Nanobody design against thiamine biosynthesis protein ThiS

Target, ThiS from unclassified Spartobacteria: MIEIFLNGERRALPSVHTISDVVTALGLVPPMILIEHNGTALRRSEWPSTSISDQDRLEILQVAAGG

Starting nanobody (VHH): EVQLVESGGGLVQPGGSLRLSCVGSGRTIIFYIMGWYRQAPGQEPEFLARIAGNGNIDYADSVKGRFTISRDLAKSTVYLQMDYLKPEDTAVYYCNAQNLLYNTEAWGQGTQVTVSS

Predicted starting complex, target first:
């Protein structure tokens, strides 16, 4: 279990090792989100190979449809 | 925030089937983990099934094989198909939406399911 800052809030995440793991754990839809990891904007192709560590900062923007 | 309205409950004989519907409005349901719960009098809500925005599905062991969750995104609707119903399934059934990215949660008003001879 690691603890990260997700959109500025502390969040404990079990069994995650990569950014892709986080996306799956939160139930998010990959084409509908944008991710910045520790100040670096990530392409979707980079998510499976980008490790996430305790105390990392993750900013995720969810694209609203019709709202 | 999303608003949820359940329907489809009713009285059914043991061994029968029902399909519950949950219509979401205000926000697209694809942003949410949509779930079904039930509550019998004097008990905490019991998790039954959920479907995440990415399509991942989980069931409680107590209903696996008998209940099926599905959705129609175009209709902003989540369904719970309940087969082989038993008297023990009698409860108020609730639809739930969770956005784990923002830590928000919404509940519907509930629909009564009664399984009785």
């Amino acid at each position: 279990m690691i603890e990260i800052f997700l959109n500025g809030e502390r969040r404990a995440l079990p069994s995650v090792h990569t950014i892709s793991d986080v996306v799956t754990a939160l139930g998010l839809v990959p084409p509908m989100i944008l991710i910045e990891h520790n100040g670096t904007a990530l392409r979707r192709s980079e998510w499976p190979s980008t490790s996430i560590s305790d105390q990392d900062r993750l900013e995720i923007l969810q694209v609203a449809a019709g709202g | 925030e999303v608003q949820l309205v359940e329907s489809g409950g009713g009285l059914v004989q043991p061994g029968g089937s029902l399909r519950l519907s949950c219509v979401g409005s205000g926000r697209t349901i694809i942003f949410y983990i949509m779930g079904w719960y039930r509550q019998a009098p004097g008990q905490e809500p019991e998790f039954l099934a959920r479907i995440a925005g990415n399509g991942n599905i989980d069931y409680a062991d107590s209903v696996k094989g008998r209940f099926t969750i599905s959705r129609d995104l175009a209709k902003s609707t989540v369904y719970l198909q309940m087969d082989y119903l038993k008297p023990e399934d009698t409860a108020v059934y609730y639809c739930n939406a969770q956005n784990l990215l923002y830590n928000t949660e919404a509940w519907g008003q509930g629909t009564q399911v009664t399984v009785s001879s």

Numbering runs sequentially along each chain and follows no antibody scheme. Residues belong to the nanobody unless marked as the target's.

The starting design meets a largely hydrophobic site with all three binding loops. In CDR1, I30 and F31 cover target V29, M32, Q62 and A64. In CDR2, the backbones of G53 and N54 hydrogen-bond to that of target G27. CDR3 reaches target L6, R11, L26, I60 and Q62.

Every structure here is a computational prediction, and every outcome comes from scoring its interface, with nothing measured. Each round makes one change to the incumbent, the best design so far.

1. Q: What does N56G do in CDR2? A: Predicted binding is about the same, and the starting design remains the incumbent. N56 only grazes target T24, and glycine makes no lasting contact, so the side chain seems to contribute little. The backbone hydrogen bond between N54 and target G27 also disappears, at no evident cost.

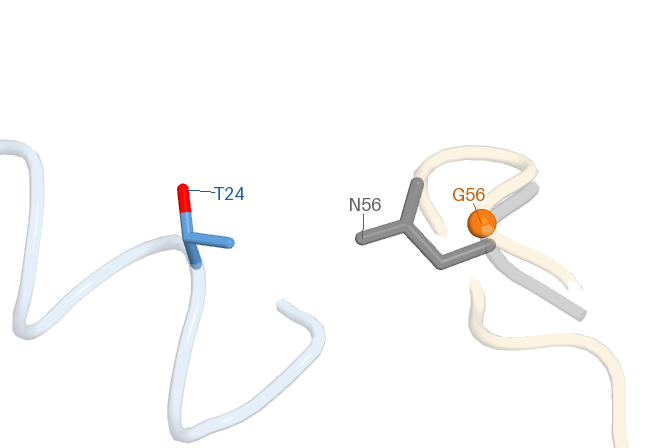
N56G beside target T24, with the old side chain in gray, the new in orange and target residues in blue. Here and below, any dashes link polar atoms that lie close in one sampled model; the description keeps to bonds found in a majority of the models.

2. Q: How does I30G fare in CDR1? A: Predicted affinity falls. I30 rests against target V29 and M32, whereas the glycine variant cannot be placed with confidence. Removing the side chain probably uncovers this hydrophobic pair and may loosen the loop.

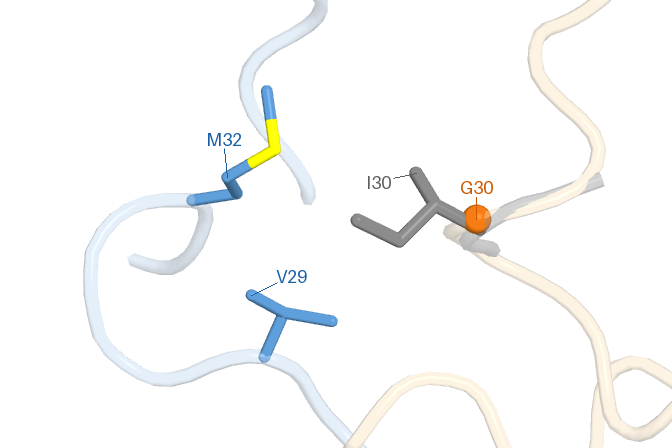
I30G with target V29 and M32.

3. Q: What follows from L101N in CDR3? A: Predicted binding is far weaker. L101 lies against target L6, I60 and Q62 and makes a backbone hydrogen bond to target R11. No reliable pose emerges with asparagine, whose polar amide is probably a poor match for this greasy surface despite its similar size.

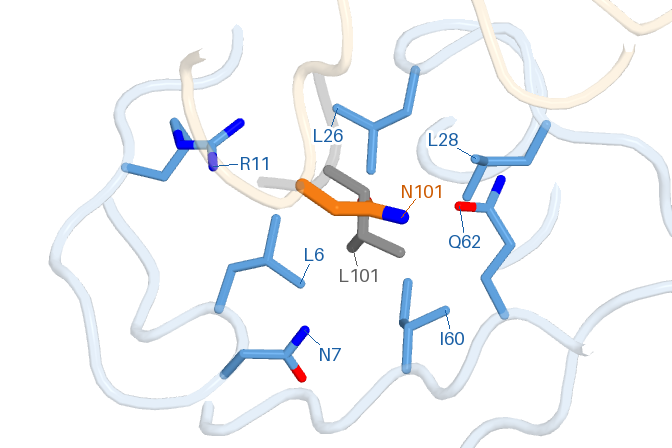
L101N laid onto the earlier pose, among target L6, N7, R11, L26, L28, I60 and Q62.

4. Q: What is the effect of T28D in CDR1? A: Predicted affinity holds roughly level, and the change is not kept. Neither threonine nor aspartate touches the target steadily, which may be why the charge is tolerated. Elsewhere, L101 gains a contact with target L28 without apparent benefit.

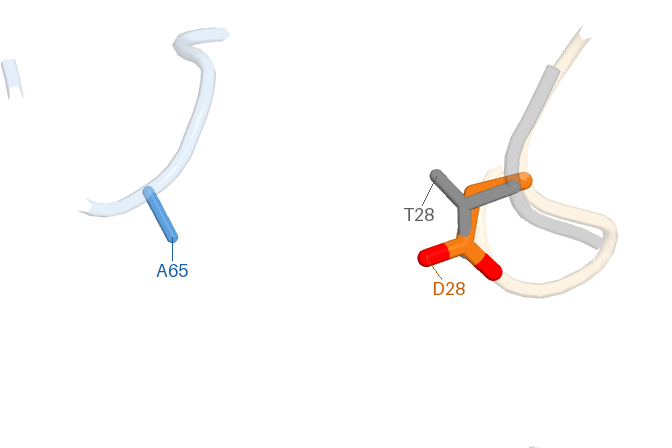
T28D with target A65.

5. Q: How does T28W compare with the incumbent? A: The two are about even by the score, so T28 stays. Unlike threonine, tryptophan reaches target M32. L101 also meets target L28, while N54 loses its backbone bond to target G27. These shifts may offset one another, or each may matter little.

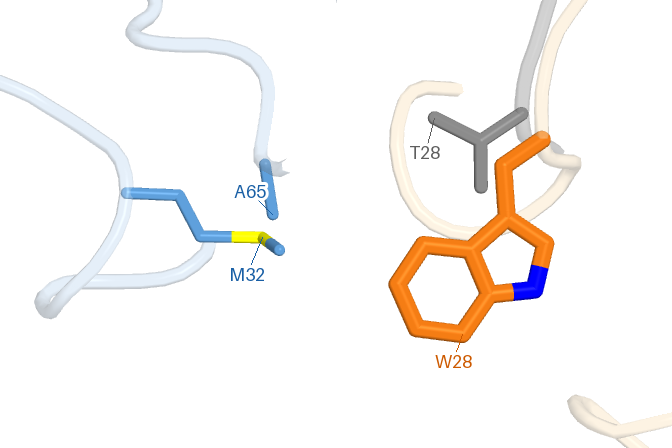
T28W with target M32 and A65.

6. Q: What happens with I30F in CDR1? A: It is predicted to weaken binding. The packing of isoleucine against target V29 and M32 gives way to an uncertain pose. Phenylalanine is also hydrophobic, so this result and that of glycine suggest that the spot needs a particular size and shape.

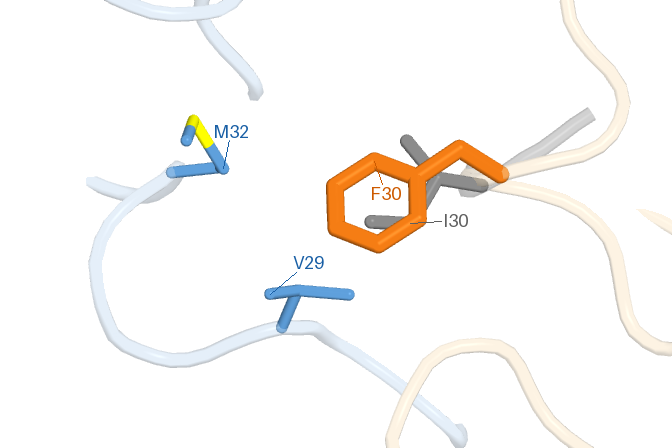
I30F with target V29 and M32.

7. Q: What does L101V do in CDR3? A: Predicted affinity rises, and this design becomes the incumbent. Valine keeps the contacts with target I60 and Q62, trades target L6 for L28, and makes its backbone hydrogen bond to target N7 instead of R11. Elsewhere, A52 settles against target G27, Y102 hydrogen-bonds to the backbone of target Q62, and N103 hydrogen-bonds to target E9. A shorter side chain that is still nonpolar, unlike asparagine, seems to let the loops seat more favorably.

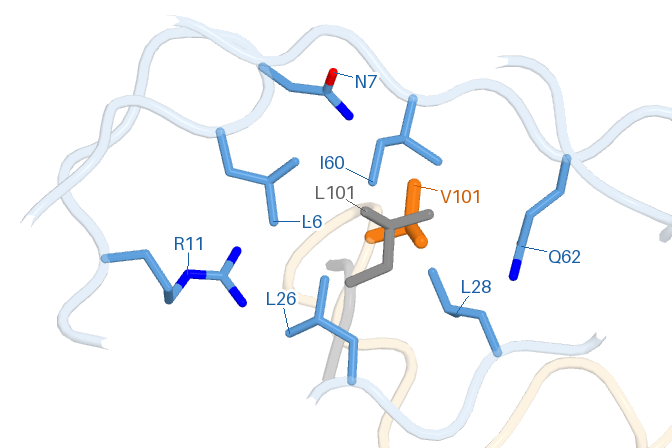
L101V among target L6, N7, R11, L26, L28, I60 and Q62.

8. Q: How does N103K fare in CDR3? A: It is inferior by the score. N103 hydrogen-bonds to target E9, and the lysine variant has no dependable pose. Lysine could in principle pair with that glutamate, but its long, flexible chain may not suit the spacing that the short amide fits.

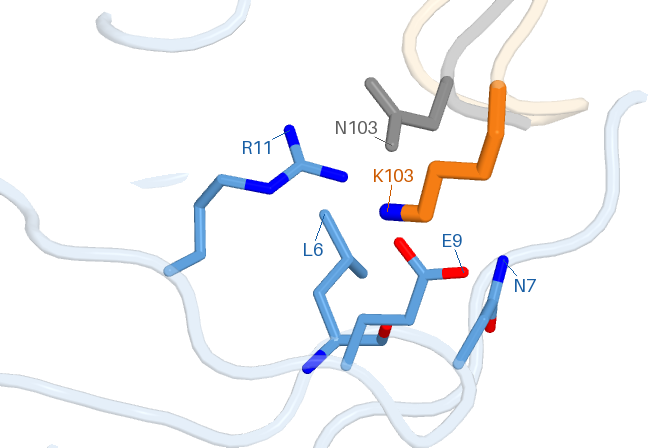
N103K laid onto the earlier pose, with target L6, N7, E9 and R11.

9. Q: What follows from Y102T in CDR3? A: Predicted binding hardly moves, and the incumbent keeps Y102. Tyrosine leans on target Q62 and hydrogen-bonds to its backbone, whereas threonine merely brushes target R11. The tyrosine's contacts therefore appear dispensable.

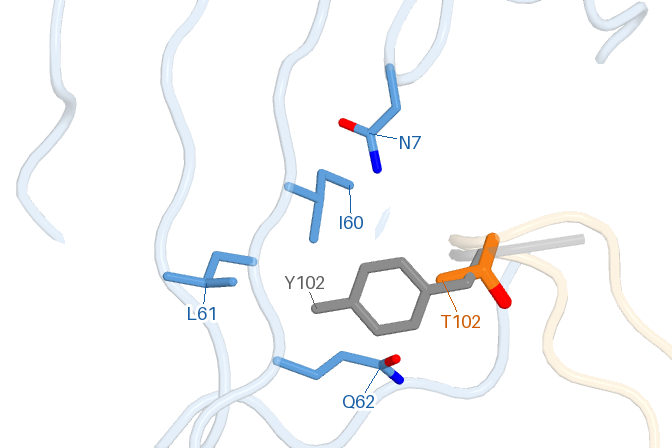
Y102T with target N7, I60, L61 and Q62.

10. Q: What is the effect of Y102P? A: Predicted affinity falls sharply. Where tyrosine engages target Q62, proline leaves the binding mode unresolved. Since threonine is tolerated, losing the aromatic ring is an unlikely cause. More plausibly, proline's restricted backbone and missing amide hydrogen disturb the loop between V101 and N103.

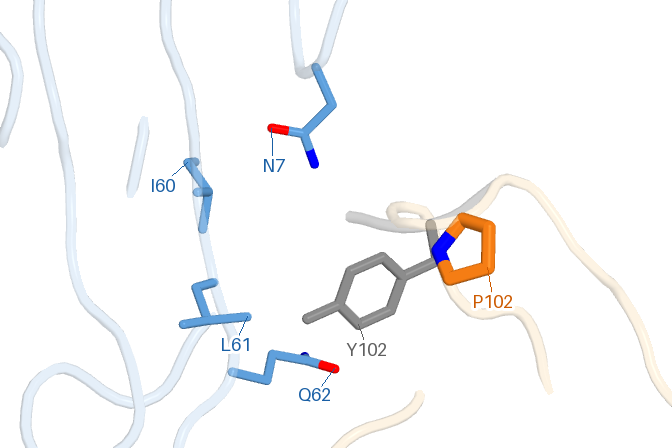
Y102P laid onto the earlier pose, with target N7, I60, L61 and Q62.

11. Q: What happens with G26H in CDR1? A: It leaves predicted affinity essentially unchanged and is not carried forward. Neither residue holds a contact with the target, so the added ring presumably stays outside the interface.

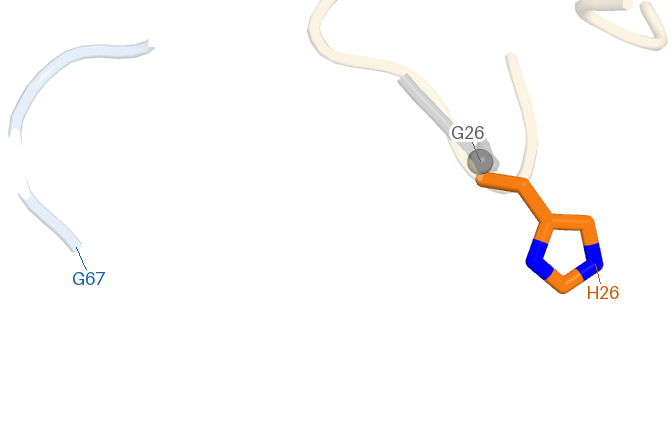
G26H with target G67.

12. Q: How does I30L fare in CDR1? A: Predicted binding is much stronger, and I30L joins L101V in the incumbent. Both isomers sit against target V29 and M32, so the contacts alone do not explain the gain. Leucine branches one carbon farther from the backbone, which may fit the surface or the loop better.

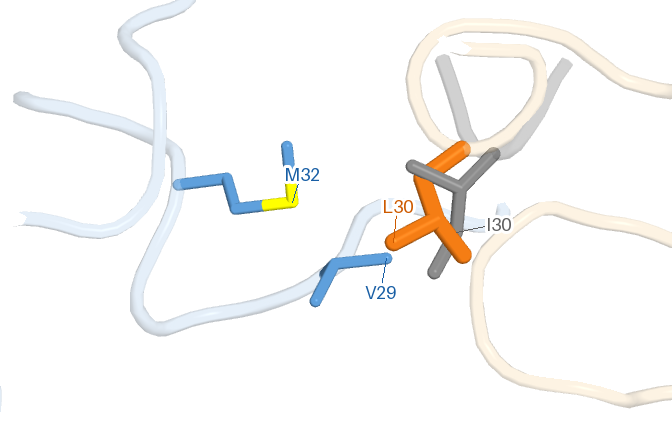
I30L with target V29 and M32.

13. Q: What does L100M do in CDR3? A: It is superior by the score and enters the incumbent. Like leucine, methionine touches target L26 and makes a backbone hydrogen bond to target R11. No new contact accounts for the result, though an unbranched, flexible chain may mold more closely to the target leucine.

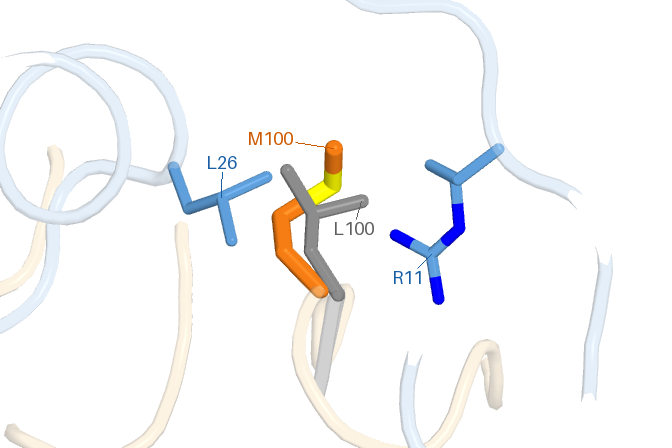
L100M with target R11 and L26.

14. Q: What follows from F31V in CDR1? A: The change is predicted to weaken binding greatly. F31 spreads across target M32, Q62 and V63, with a backbone hydrogen bond to that glutamine. Valine keeps the bond but reaches only target Q62, and neighboring L30 loses target V29. The broad ring probably both covers the patch and helps position the loop.

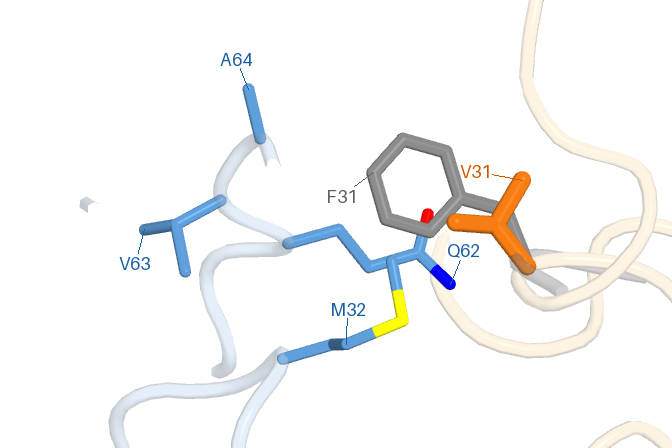
F31V with target M32, Q62, V63 and A64.

15. Q: What is the effect of N54L in CDR2? A: The variant is far inferior by the score. N54 nestles against target G27, backbone bonded to backbone, while the leucine variant yields no trustworthy pose. Asparagine readily adopts turn conformations that leucine favors less, so the loop's shape may be at stake.

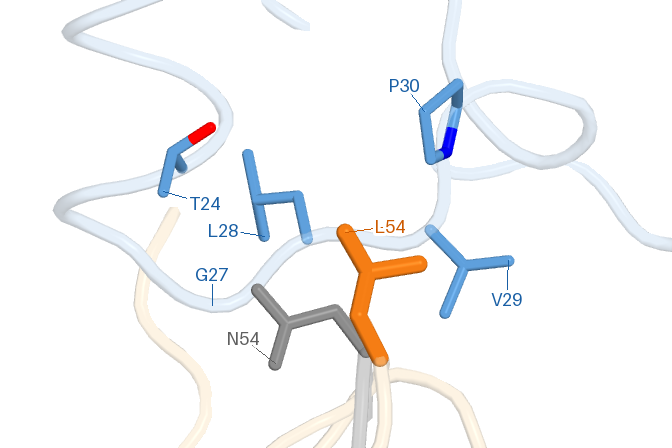
N54L laid onto the earlier pose, with target T24, G27, L28, V29 and P30.

16. Q: What happens with M100R in CDR3? A: Predicted affinity falls steeply. The backbone hydrogen bond to target R11 survives, but the packing against target L26 is gone. Arginine probably suits that nonpolar side chain poorly, and its charge may be repelled by target R11.

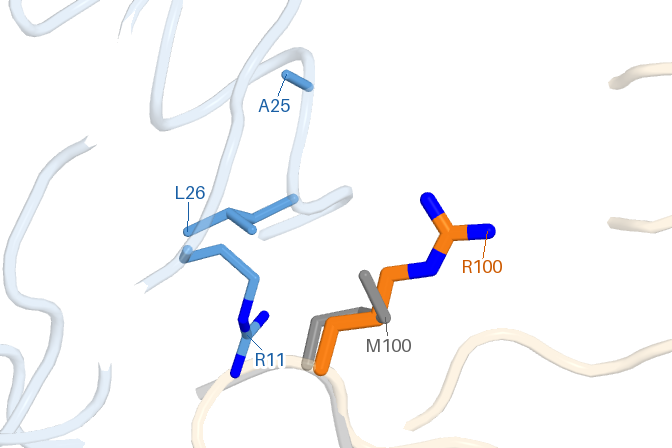
M100R with target R11, A25 and L26.

17. Q: How does L30I fare with M100 now in place? A: Predicted binding is far weaker, so L30 stays. Either residue touches target V29 and M32, and again the contacts offer no explanation. The reversal agrees with round 12 and shows that the modelled preference for leucine persists alongside M100.

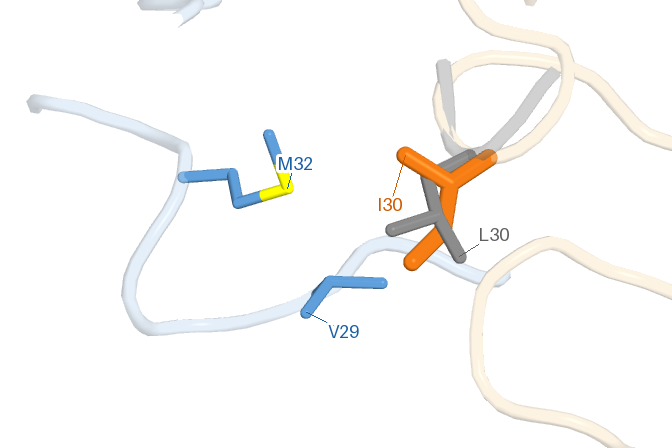
L30I with target V29 and M32.

18. Q: What does N54H do in CDR2? A: Predicted affinity falls. Histidine keeps both of asparagine's interactions with target G27, and it also touches target T24 and hydrogen-bonds to its backbone. In CDR3, however, the hydrogen bonds from V101 to target N7 and from Y102 to target Q62 vanish. The larger residue may shift how the whole nanobody sits, outweighing its local gains.

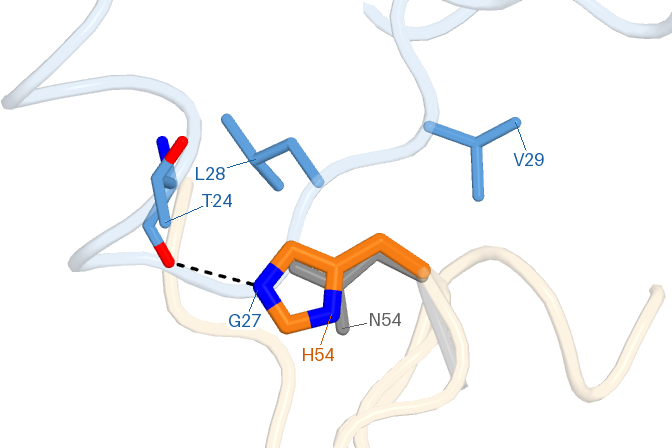
N54H with target T24, G27, L28 and V29.

19. Q: What follows from F31S in CDR1? A: It is predicted to weaken binding by a wide margin. Serine retains the backbone hydrogen bond to target Q62 but none of the ring's packing against target M32, Q62 and V63. As with valine, that bond appears unable to make up for the lost coverage.

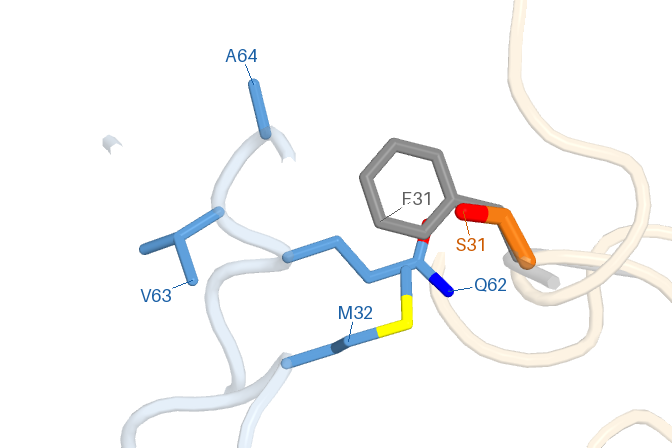
F31S with target M32, Q62, V63 and A64.

The best design overall is I30L + L100M + L101V. Its interface is modelled with confidence, and its predicted binding is far stronger than that of the starting design.

Final sequence: EVQLVESGGGLVQPGGSLRLSCVGSGRTILFYIMGWYRQAPGQEPEFLARIAGNGNIDYADSVKGRFTISRDLAKSTVYLQMDYLKPEDTAVYYCNAQNMVYNTEAWGQGTQVTVSS

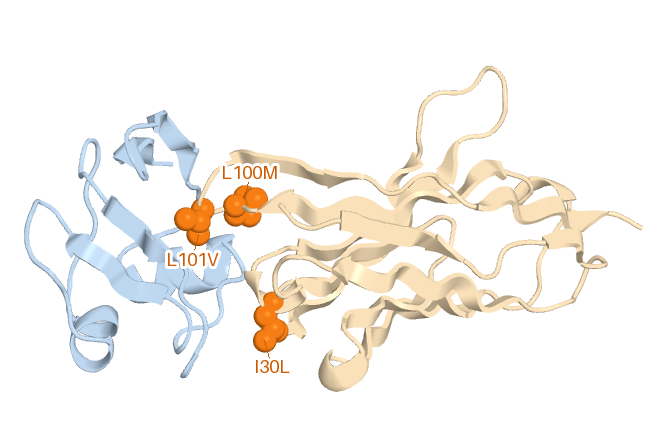
The whole final complex, with ThiS in pale blue, the nanobody in pale orange and the side chains of I30L + L100M + L101V as orange spheres.

Against ThiS, the predictions favor closely fitted hydrophobic side chains at four nanobody positions. In CDR1, these are leucine at 30 for target V29 and M32, and phenylalanine at 31 for target M32, Q62 and V63. In CDR3, they are methionine at 100 for target L26, and compact valine at 101 for target L28, I60 and Q62.

Around this core, the predictions favor keeping small amides: N54 beside target G27, and N103 bonded to target E9. A52 and G53 also meet target G27, and N99 bonds to target Q62, but these three are untested. The changes tried at nanobody positions 26, 28 and 56 make little difference, and 102 accepts threonine as well as tyrosine.

The predictions argue against glycine, phenylalanine or isoleucine at 30, small side chains at 31, leucine or histidine at 54, arginine at 100, asparagine at 101, proline at 102 and lysine at 103. Every predicted gain here comes from exchanging one nonpolar side chain for another at a position already touching the target.